# Changing a minibinder against an archaeal chemotaxis methylesterase

The starting design was a 63-residue minibinder that laid two helices and their connecting loop against an archaeal chemotaxis response regulator protein-glutamate methylesterase. All structures and binding outcomes described here were predicted by computer, and none was measured.

Target sequence, possibly a single domain: MALNILIAEDNAFTSLQYNRILEKEGHKVVITKDGEECLQKYKDEKKKNMKKSQAEDPFDVVVLDQSMPKKTGKQVANEILKSTPNQRIIFASAYALGSDNSLTENFKDKVEFLQKPFSLKKLVRQIGN

Starting binder: SKEEQIAALEKEFDEIMDKALDIIAEIIKKPDSEEDEKKELKLIKEILEAGERFEARVRKVLQ

Backbone model:
Amino acid sequence: MALNILIAEDNAFTSLQYNRILEKEGHKVVITKDGEECLQKYKDEKKKNMKKSQAEDPFDVVVLDQSMPKKTGKQVANEILKSTPNQRIIFASAYALGSDNSLTENFKDKVEFLQKPFSLKKLVRQIGN
Amino acid sequence: SKEEQIAALEKEFDEIMDKALDIIAEIIKKPDSEEDEKKELKLIKEILEAGERFEARVRKVLQ
Repeated sequence: MALNILIAEDNAFTSLQYNRILEKEGHKVVITKDGEECLQKYKDEKKKNMKKSQAEDPFDVVVLDQSMPKKTGKQVANEILKSTPNQRIIFASAYALGSDNSLTENFKDKVEFLQKPFSLKKLVRQIGN
Repeated sequence: SKEEQIAALEKEFDEIMDKALDIIAEIIKKPDSEEDEKKELKLIKEILEAGERFEARVRKVLQ
């Protein structure tokens, strides 16, 4: 099924790869380069959805790189989940899944994780779940 | 011109990335394989390295 996907990734070549492969899979993709741009886009789309219909999640999934300028993936996820508790979020992180760190403990059942490095096949499958 | 040189560098990088992503798109259609996963990761790394070379060459043109 075609999904509306918001991606926050500051590496231009990584984001190009994500964009092209996910569009080949039939998805609509919006790329943002940092956490501030991501939050602004999310808020703008939420506002547009409120005007058009019942309040719905503005994106089917939000993919967040953990390490970004201006706002981290953790900060972005916190703000999104505060206003939209059921928003599907995938973190792309170098931290091992199940490692003893505050990110995995704080978000354990709230978000999904992809441990870097991961294949584009893994990304496509994770999004399609 | 500098613009023409940069456009040629962009085209060179785009061709490298498109070839690699075409291979990856075919791998995505196949059942899981540890060998194919390693190949994907290598191709992803090659794209990133080509991007770094592209950026370095652009910086040299703009000097």

Along the binder's first helix, D14, D18 and D22 formed salt bridges with target R20 and K24, while L21, I24 and I28 supplied nonpolar contacts. Binder D32, in the loop, and E37, in the second helix, paired with a basic patch of target K121, K122 and R125. Binder E40, L41 and I44 lay along the target's P117–K121 stretch, where a loop entered a helix. At the other end, binder F13, L48, F54 and E55 gathered around the target's own F13.

## P31→V + I44→V

The first variant, P31→V + I44→V, was predicted to bind far more weakly than the start. In the binder's loop, the backbone of P31 had hydrogen-bonded to target K121, which valine only grazed. In the second helix, the shorter V44 still met target L120 but no longer S119. The salt bridge from binder E37 to target K122 also disappeared, although new contacts formed elsewhere. Either change could have been responsible.

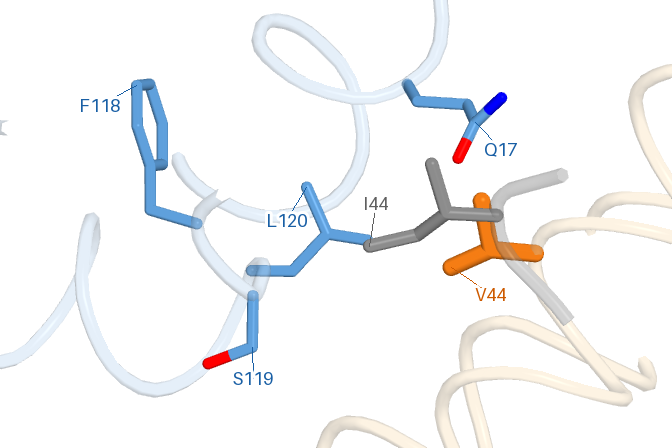
I44→V beside target Q17, F118, S119 and L120, with the old side chain gray, the new one orange and target residues blue. Each close-up shows one of several predicted models, with close polar atoms joined by dashes; the text counts only contacts that most of the models share.

## E40→D

E40→D was predicted to diminish binding sharply. Binder E40 had rested against target S119 and K121 and hydrogen-bonded to the backbone of L120 and K121. Aspartate keeps the charge but is one carbon shorter, so it may have lacked the reach to fill this site. The variant could not be placed reliably, leaving its contacts unknown.

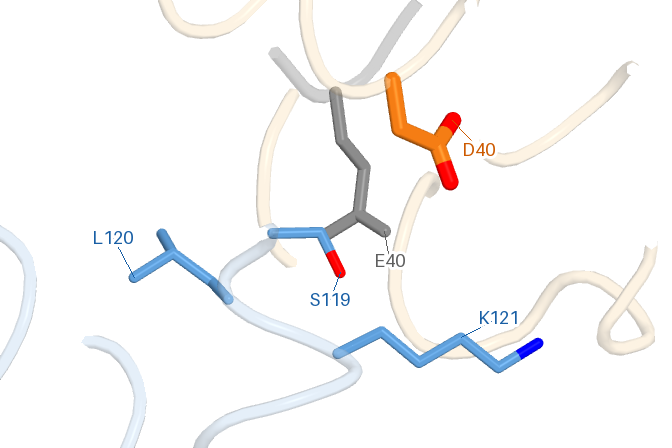
E40→D laid onto the earlier design's pose, near target S119, L120 and K121.

## M17→A + D18→N

Together, M17→A + D18→N were predicted to boost binding, and this variant became the current lead. In the first helix, M17 had leaned on target L16 and R20, whereas alanine just brushed L16. Binder N18 replaced the salt bridge to target R20 with a hydrogen bond. These lighter contacts did not explain the gain, and neither change was tested alone.

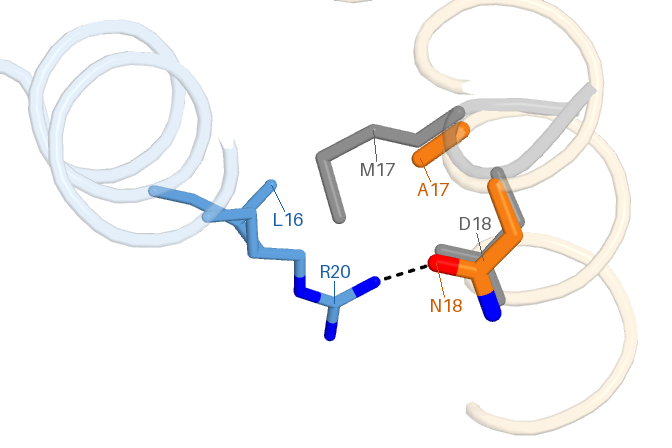
M17→A + D18→N with target L16 and R20.

## A17→L + E55→P

For A17→L + E55→P, the predicted effect was strongly negative. Leucine restored contact with target L16 and R20, but position 55 lost its steady contact with target F13, and binder L21 came away from target Q17 and I21. Proline lacks the backbone hydrogen that helices use for bonding, so it may have distorted the second helix. The added bulk at 17 could also have contributed.

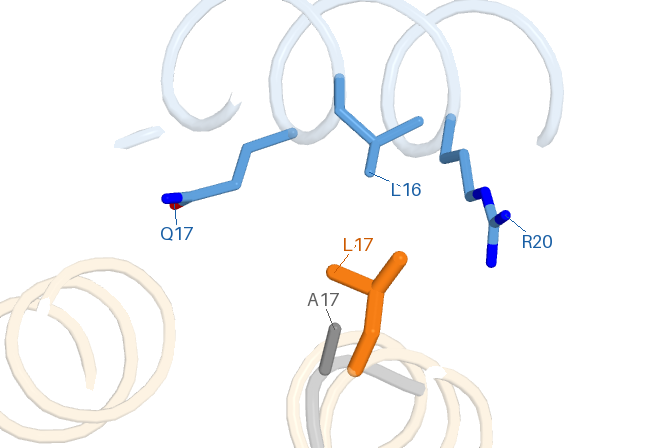
A17→L beside target L16, Q17 and R20.

## A25→L + G51→S

The variant A25→L + G51→S was predicted to bind much worse. Binder A25, in the first helix, had sat against target K24, and G51, in the second, had skimmed target F13. No dependable arrangement of the new complex emerged. Both changes enlarged small residues facing the target, so crowding at either site was a plausible cause.

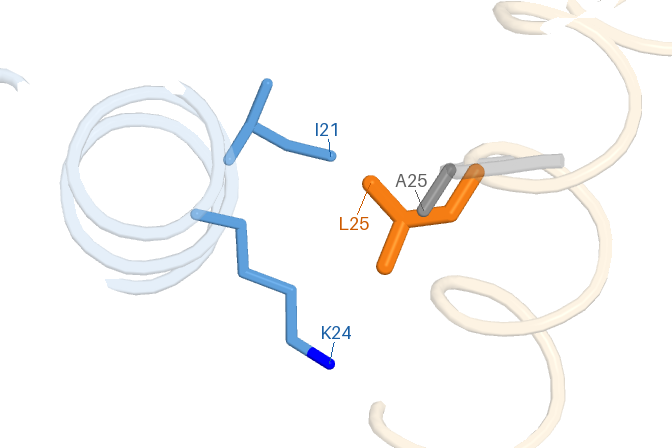
A25→L near target I21 and K24.

## E40→R

E40→R was predicted to be very harmful. The glutamate had touched target S119 and bonded to the backbone of L120 and K121, while the arginine variant's position on the target was uncertain. A bulky positive side chain probably suited this spot poorly, since the start of a helix tends to favor negative charge and target K121 was itself positive.

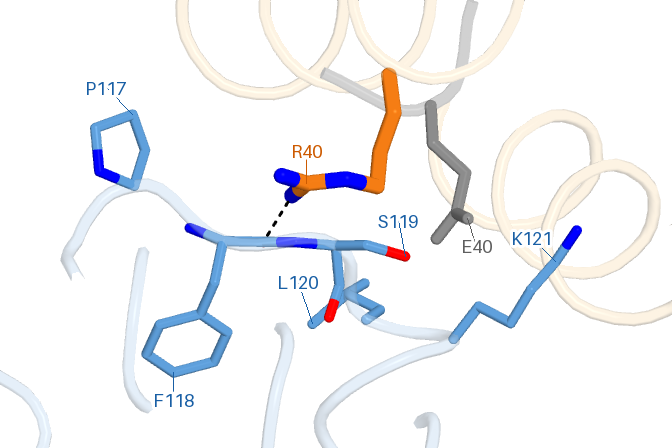
E40→R alongside the target stretch from P117 to K121.

## I44→Q

With I44→Q, the binder was predicted to bind more tightly, and the change joined A17 and N18 in the current lead. Isoleucine had offered only nonpolar contact to target S119 and L120. Glutamine kept those neighbors and hydrogen-bonded to the backbone of target F118 and L120. It also lay against target Q17, bonding to it through its own backbone. Binder E40 gave up its bond to target L120, but the new amide apparently more than compensated by satisfying backbone groups that isoleucine could not.

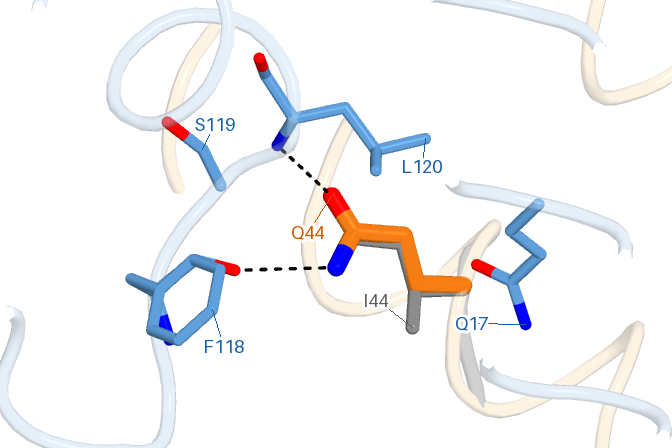
I44→Q among target Q17, F118, S119 and L120.

## I47→S + L48→I

The pair I47→S + L48→I was predicted to diminish binding. In the second helix, serine retained little of I47's contact with target Q17, and binder L21 lost that partner too. Binder I48 reached target T14 and Q17 as well as F13, which leucine had already met. Those additions and others elsewhere seemingly did not offset the lost packing around Q17.

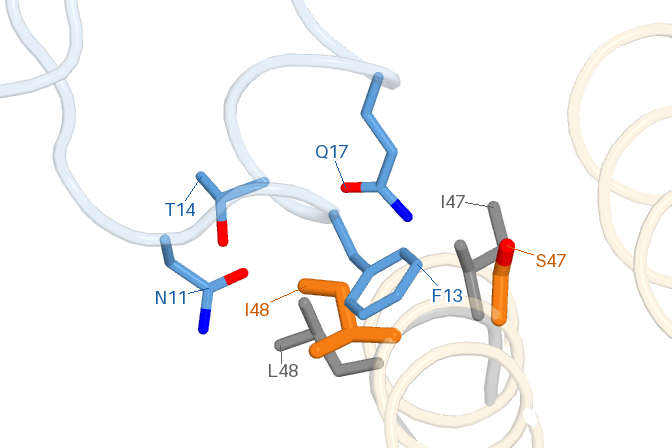
I47→S + L48→I with target N11, F13, T14 and Q17.

## E55→D

E55→D was predicted to be harmless but no help, so the current lead kept E55. Both acids lay against target F13, suggesting that this second-helix contact did not depend on exact side-chain length.

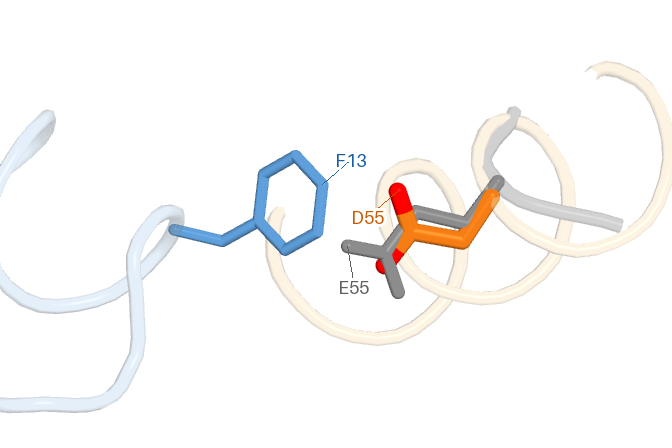
E55→D next to target F13.

## E52→L

The predicted effect of E52→L was neutral, and it was not carried forward. This second-helix position made only glancing contact with target F13 before and after. A more hydrophobic side chain presumably gained nothing because there was so little target surface within reach.

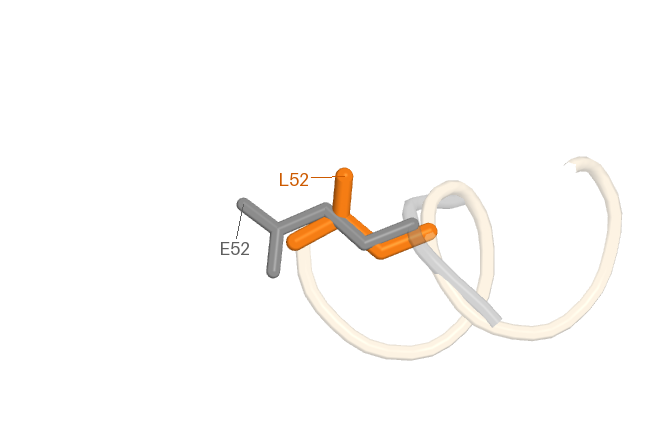
E52→L, with no target residue close enough to be drawn.

## K30→R

K30→R left predicted binding about the same and was not kept. This loop residue hydrogen-bonded to target K121 through its backbone, and arginine preserved both that bond and the positive charge. The neighboring bond from binder P31 to K121 vanished at no evident cost.

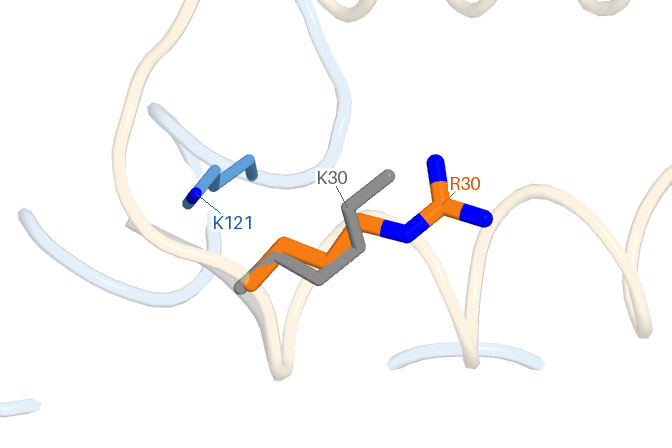
K30→R beside target K121.

## Q44→W

Q44→W was predicted to bind far worse than the current lead. It removed the amide that had bonded to the backbone of target F118 and L120, and no trustworthy pose was found. The large, rigid ring probably could not fit the space between target Q17 and the F118–L120 stretch.

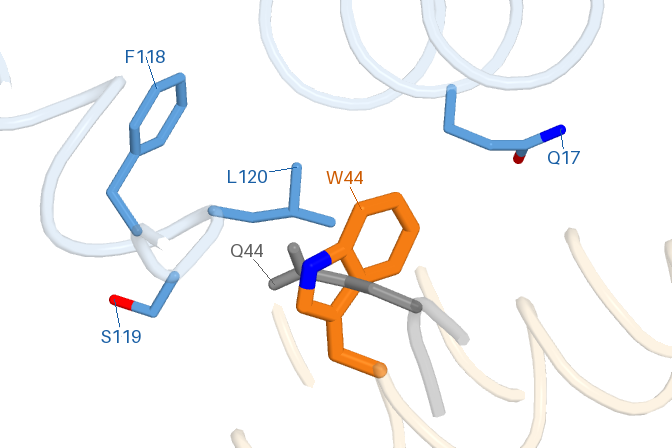
Q44→W among target Q17, F118, S119 and L120.

## L48→I

On its own, L48→I was predicted to be harmless, without displacing the current lead. Solid contact with target F13 gave way to faint contacts with N11, F13, T14 and Q17, and the bond to the target L120 backbone passed from binder Q44 to E40. This result pointed to I47→S, alone or in combination, as the likely source of the earlier pair's loss.

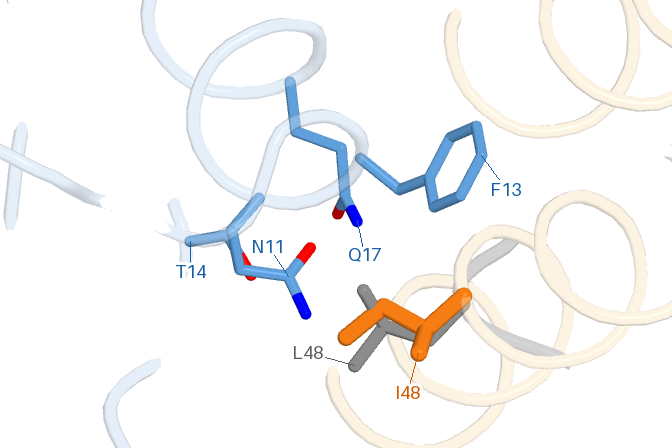
L48→I near target N11, F13, T14 and Q17.

## L21→S

L21→S was predicted to diminish binding greatly. From the first helix, leucine had spanned target Q17, R20 and I21, but serine reached only R20. Binder L41 and Q44 also lost some contacts along target P117–L120. A small polar residue probably left a gap where leucine had covered I21 and the carbon-rich stems of its polar neighbors.

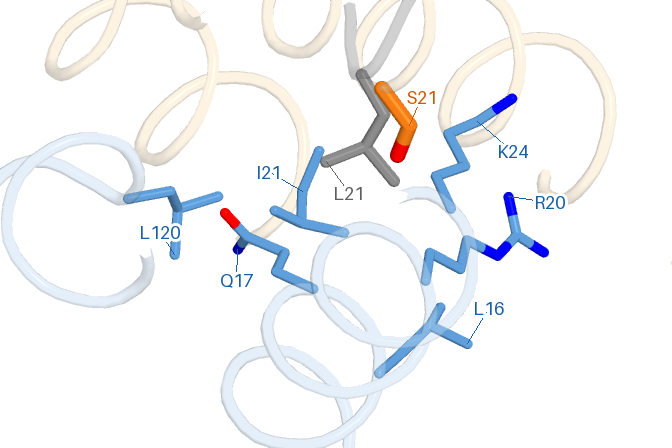
L21→S with target L16, Q17, R20, I21, K24 and L120.

## K30→I

The predicted effect of K30→I was strongly negative. The backbone bond to target K121 survived, so the local contact did not explain it. Farther away, binder D14 and N18 lost their polar links to target R20, and L21 lost target Q17, while other first-helix contacts appeared. Since arginine had been tolerated, the branched, nonpolar isoleucine may have altered the loop and shifted how that helix sat.

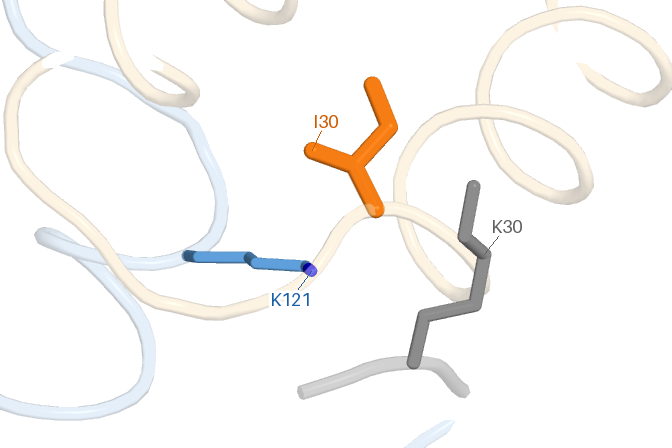
K30→I near target K121, with the old binder laid onto the new pose.

## E40→M

The E40→M variant was predicted to bind about as well as the current lead, which stayed unchanged. Methionine gave up the bond to the target K121 backbone but nestled against S119 and K121. Binder E37 gained a hydrogen bond to target S119, and P31 lost its bond to K121. Negative charge was thus dispensable here, perhaps because methionine offered similar reach without arginine's positive charge. However, aspartate and arginine had been tested before Q44 arrived, when E40 may have mattered more.

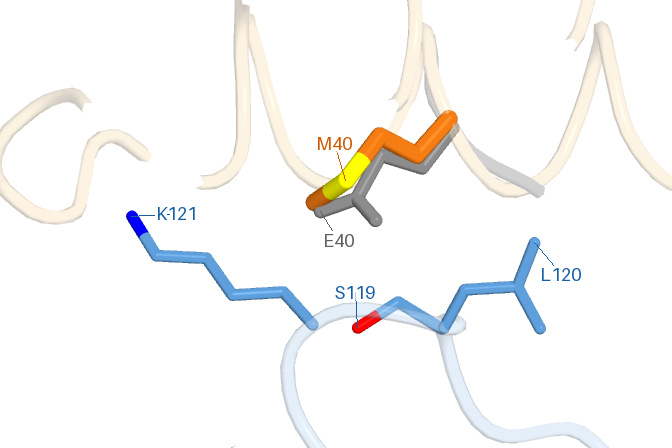
E40→M beside target S119, L120 and K121.

## The final design

The best design carried M17→A + D18→N + I44→Q. It was predicted to bind far better than the start, with a confidently modelled interface.

Final binder: SKEEQIAALEKEFDEIANKALDIIAEIIKKPDSEEDEKKELKLQKEILEAGERFEARVRKVLQ

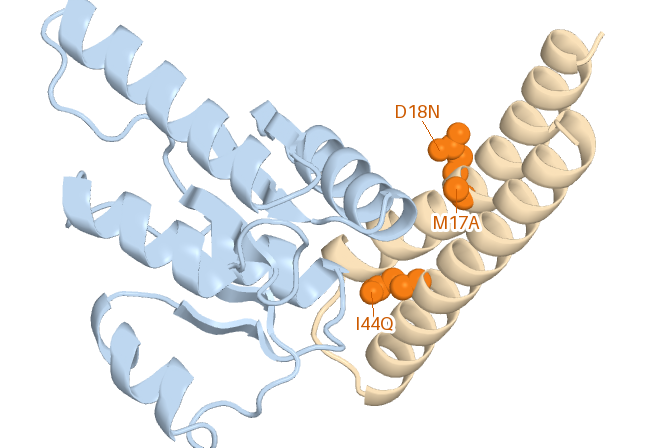
The whole final complex, with the target pale blue, the binder pale orange and the side chains that differ from the start as orange spheres.

## What this target wants from a binder

The predictions favored nonpolar packing combined with well-placed hydrogen bonds. The clearest gain came from glutamine at binder position 44, whose amide reached the backbone of target F118 and L120. Leucine at 21, and probably isoleucine at 47, supplied the preferred cover around target Q17. Position 40 suited a long, unbranched side chain, either glutamate or, alongside Q44, methionine. Loop position 30 suited lysine or arginine, and A17 and N18 were favored as a pair.

Binder D14, D22, D32 and E37 complemented the target's basic residues, although they were never changed to test their importance. Near target F13, binder positions 48, 52 and 55 each tolerated a substitution without gain.

The predictions argued against aspartate or arginine at 40, tryptophan at 44, serine at 21 and isoleucine at 30. Valines at 31 and 44, larger residues at 25 and 51, leucine at 17 with proline at 55, and serine at 47 were also disfavored, but only in paired changes that left their individual effects unresolved.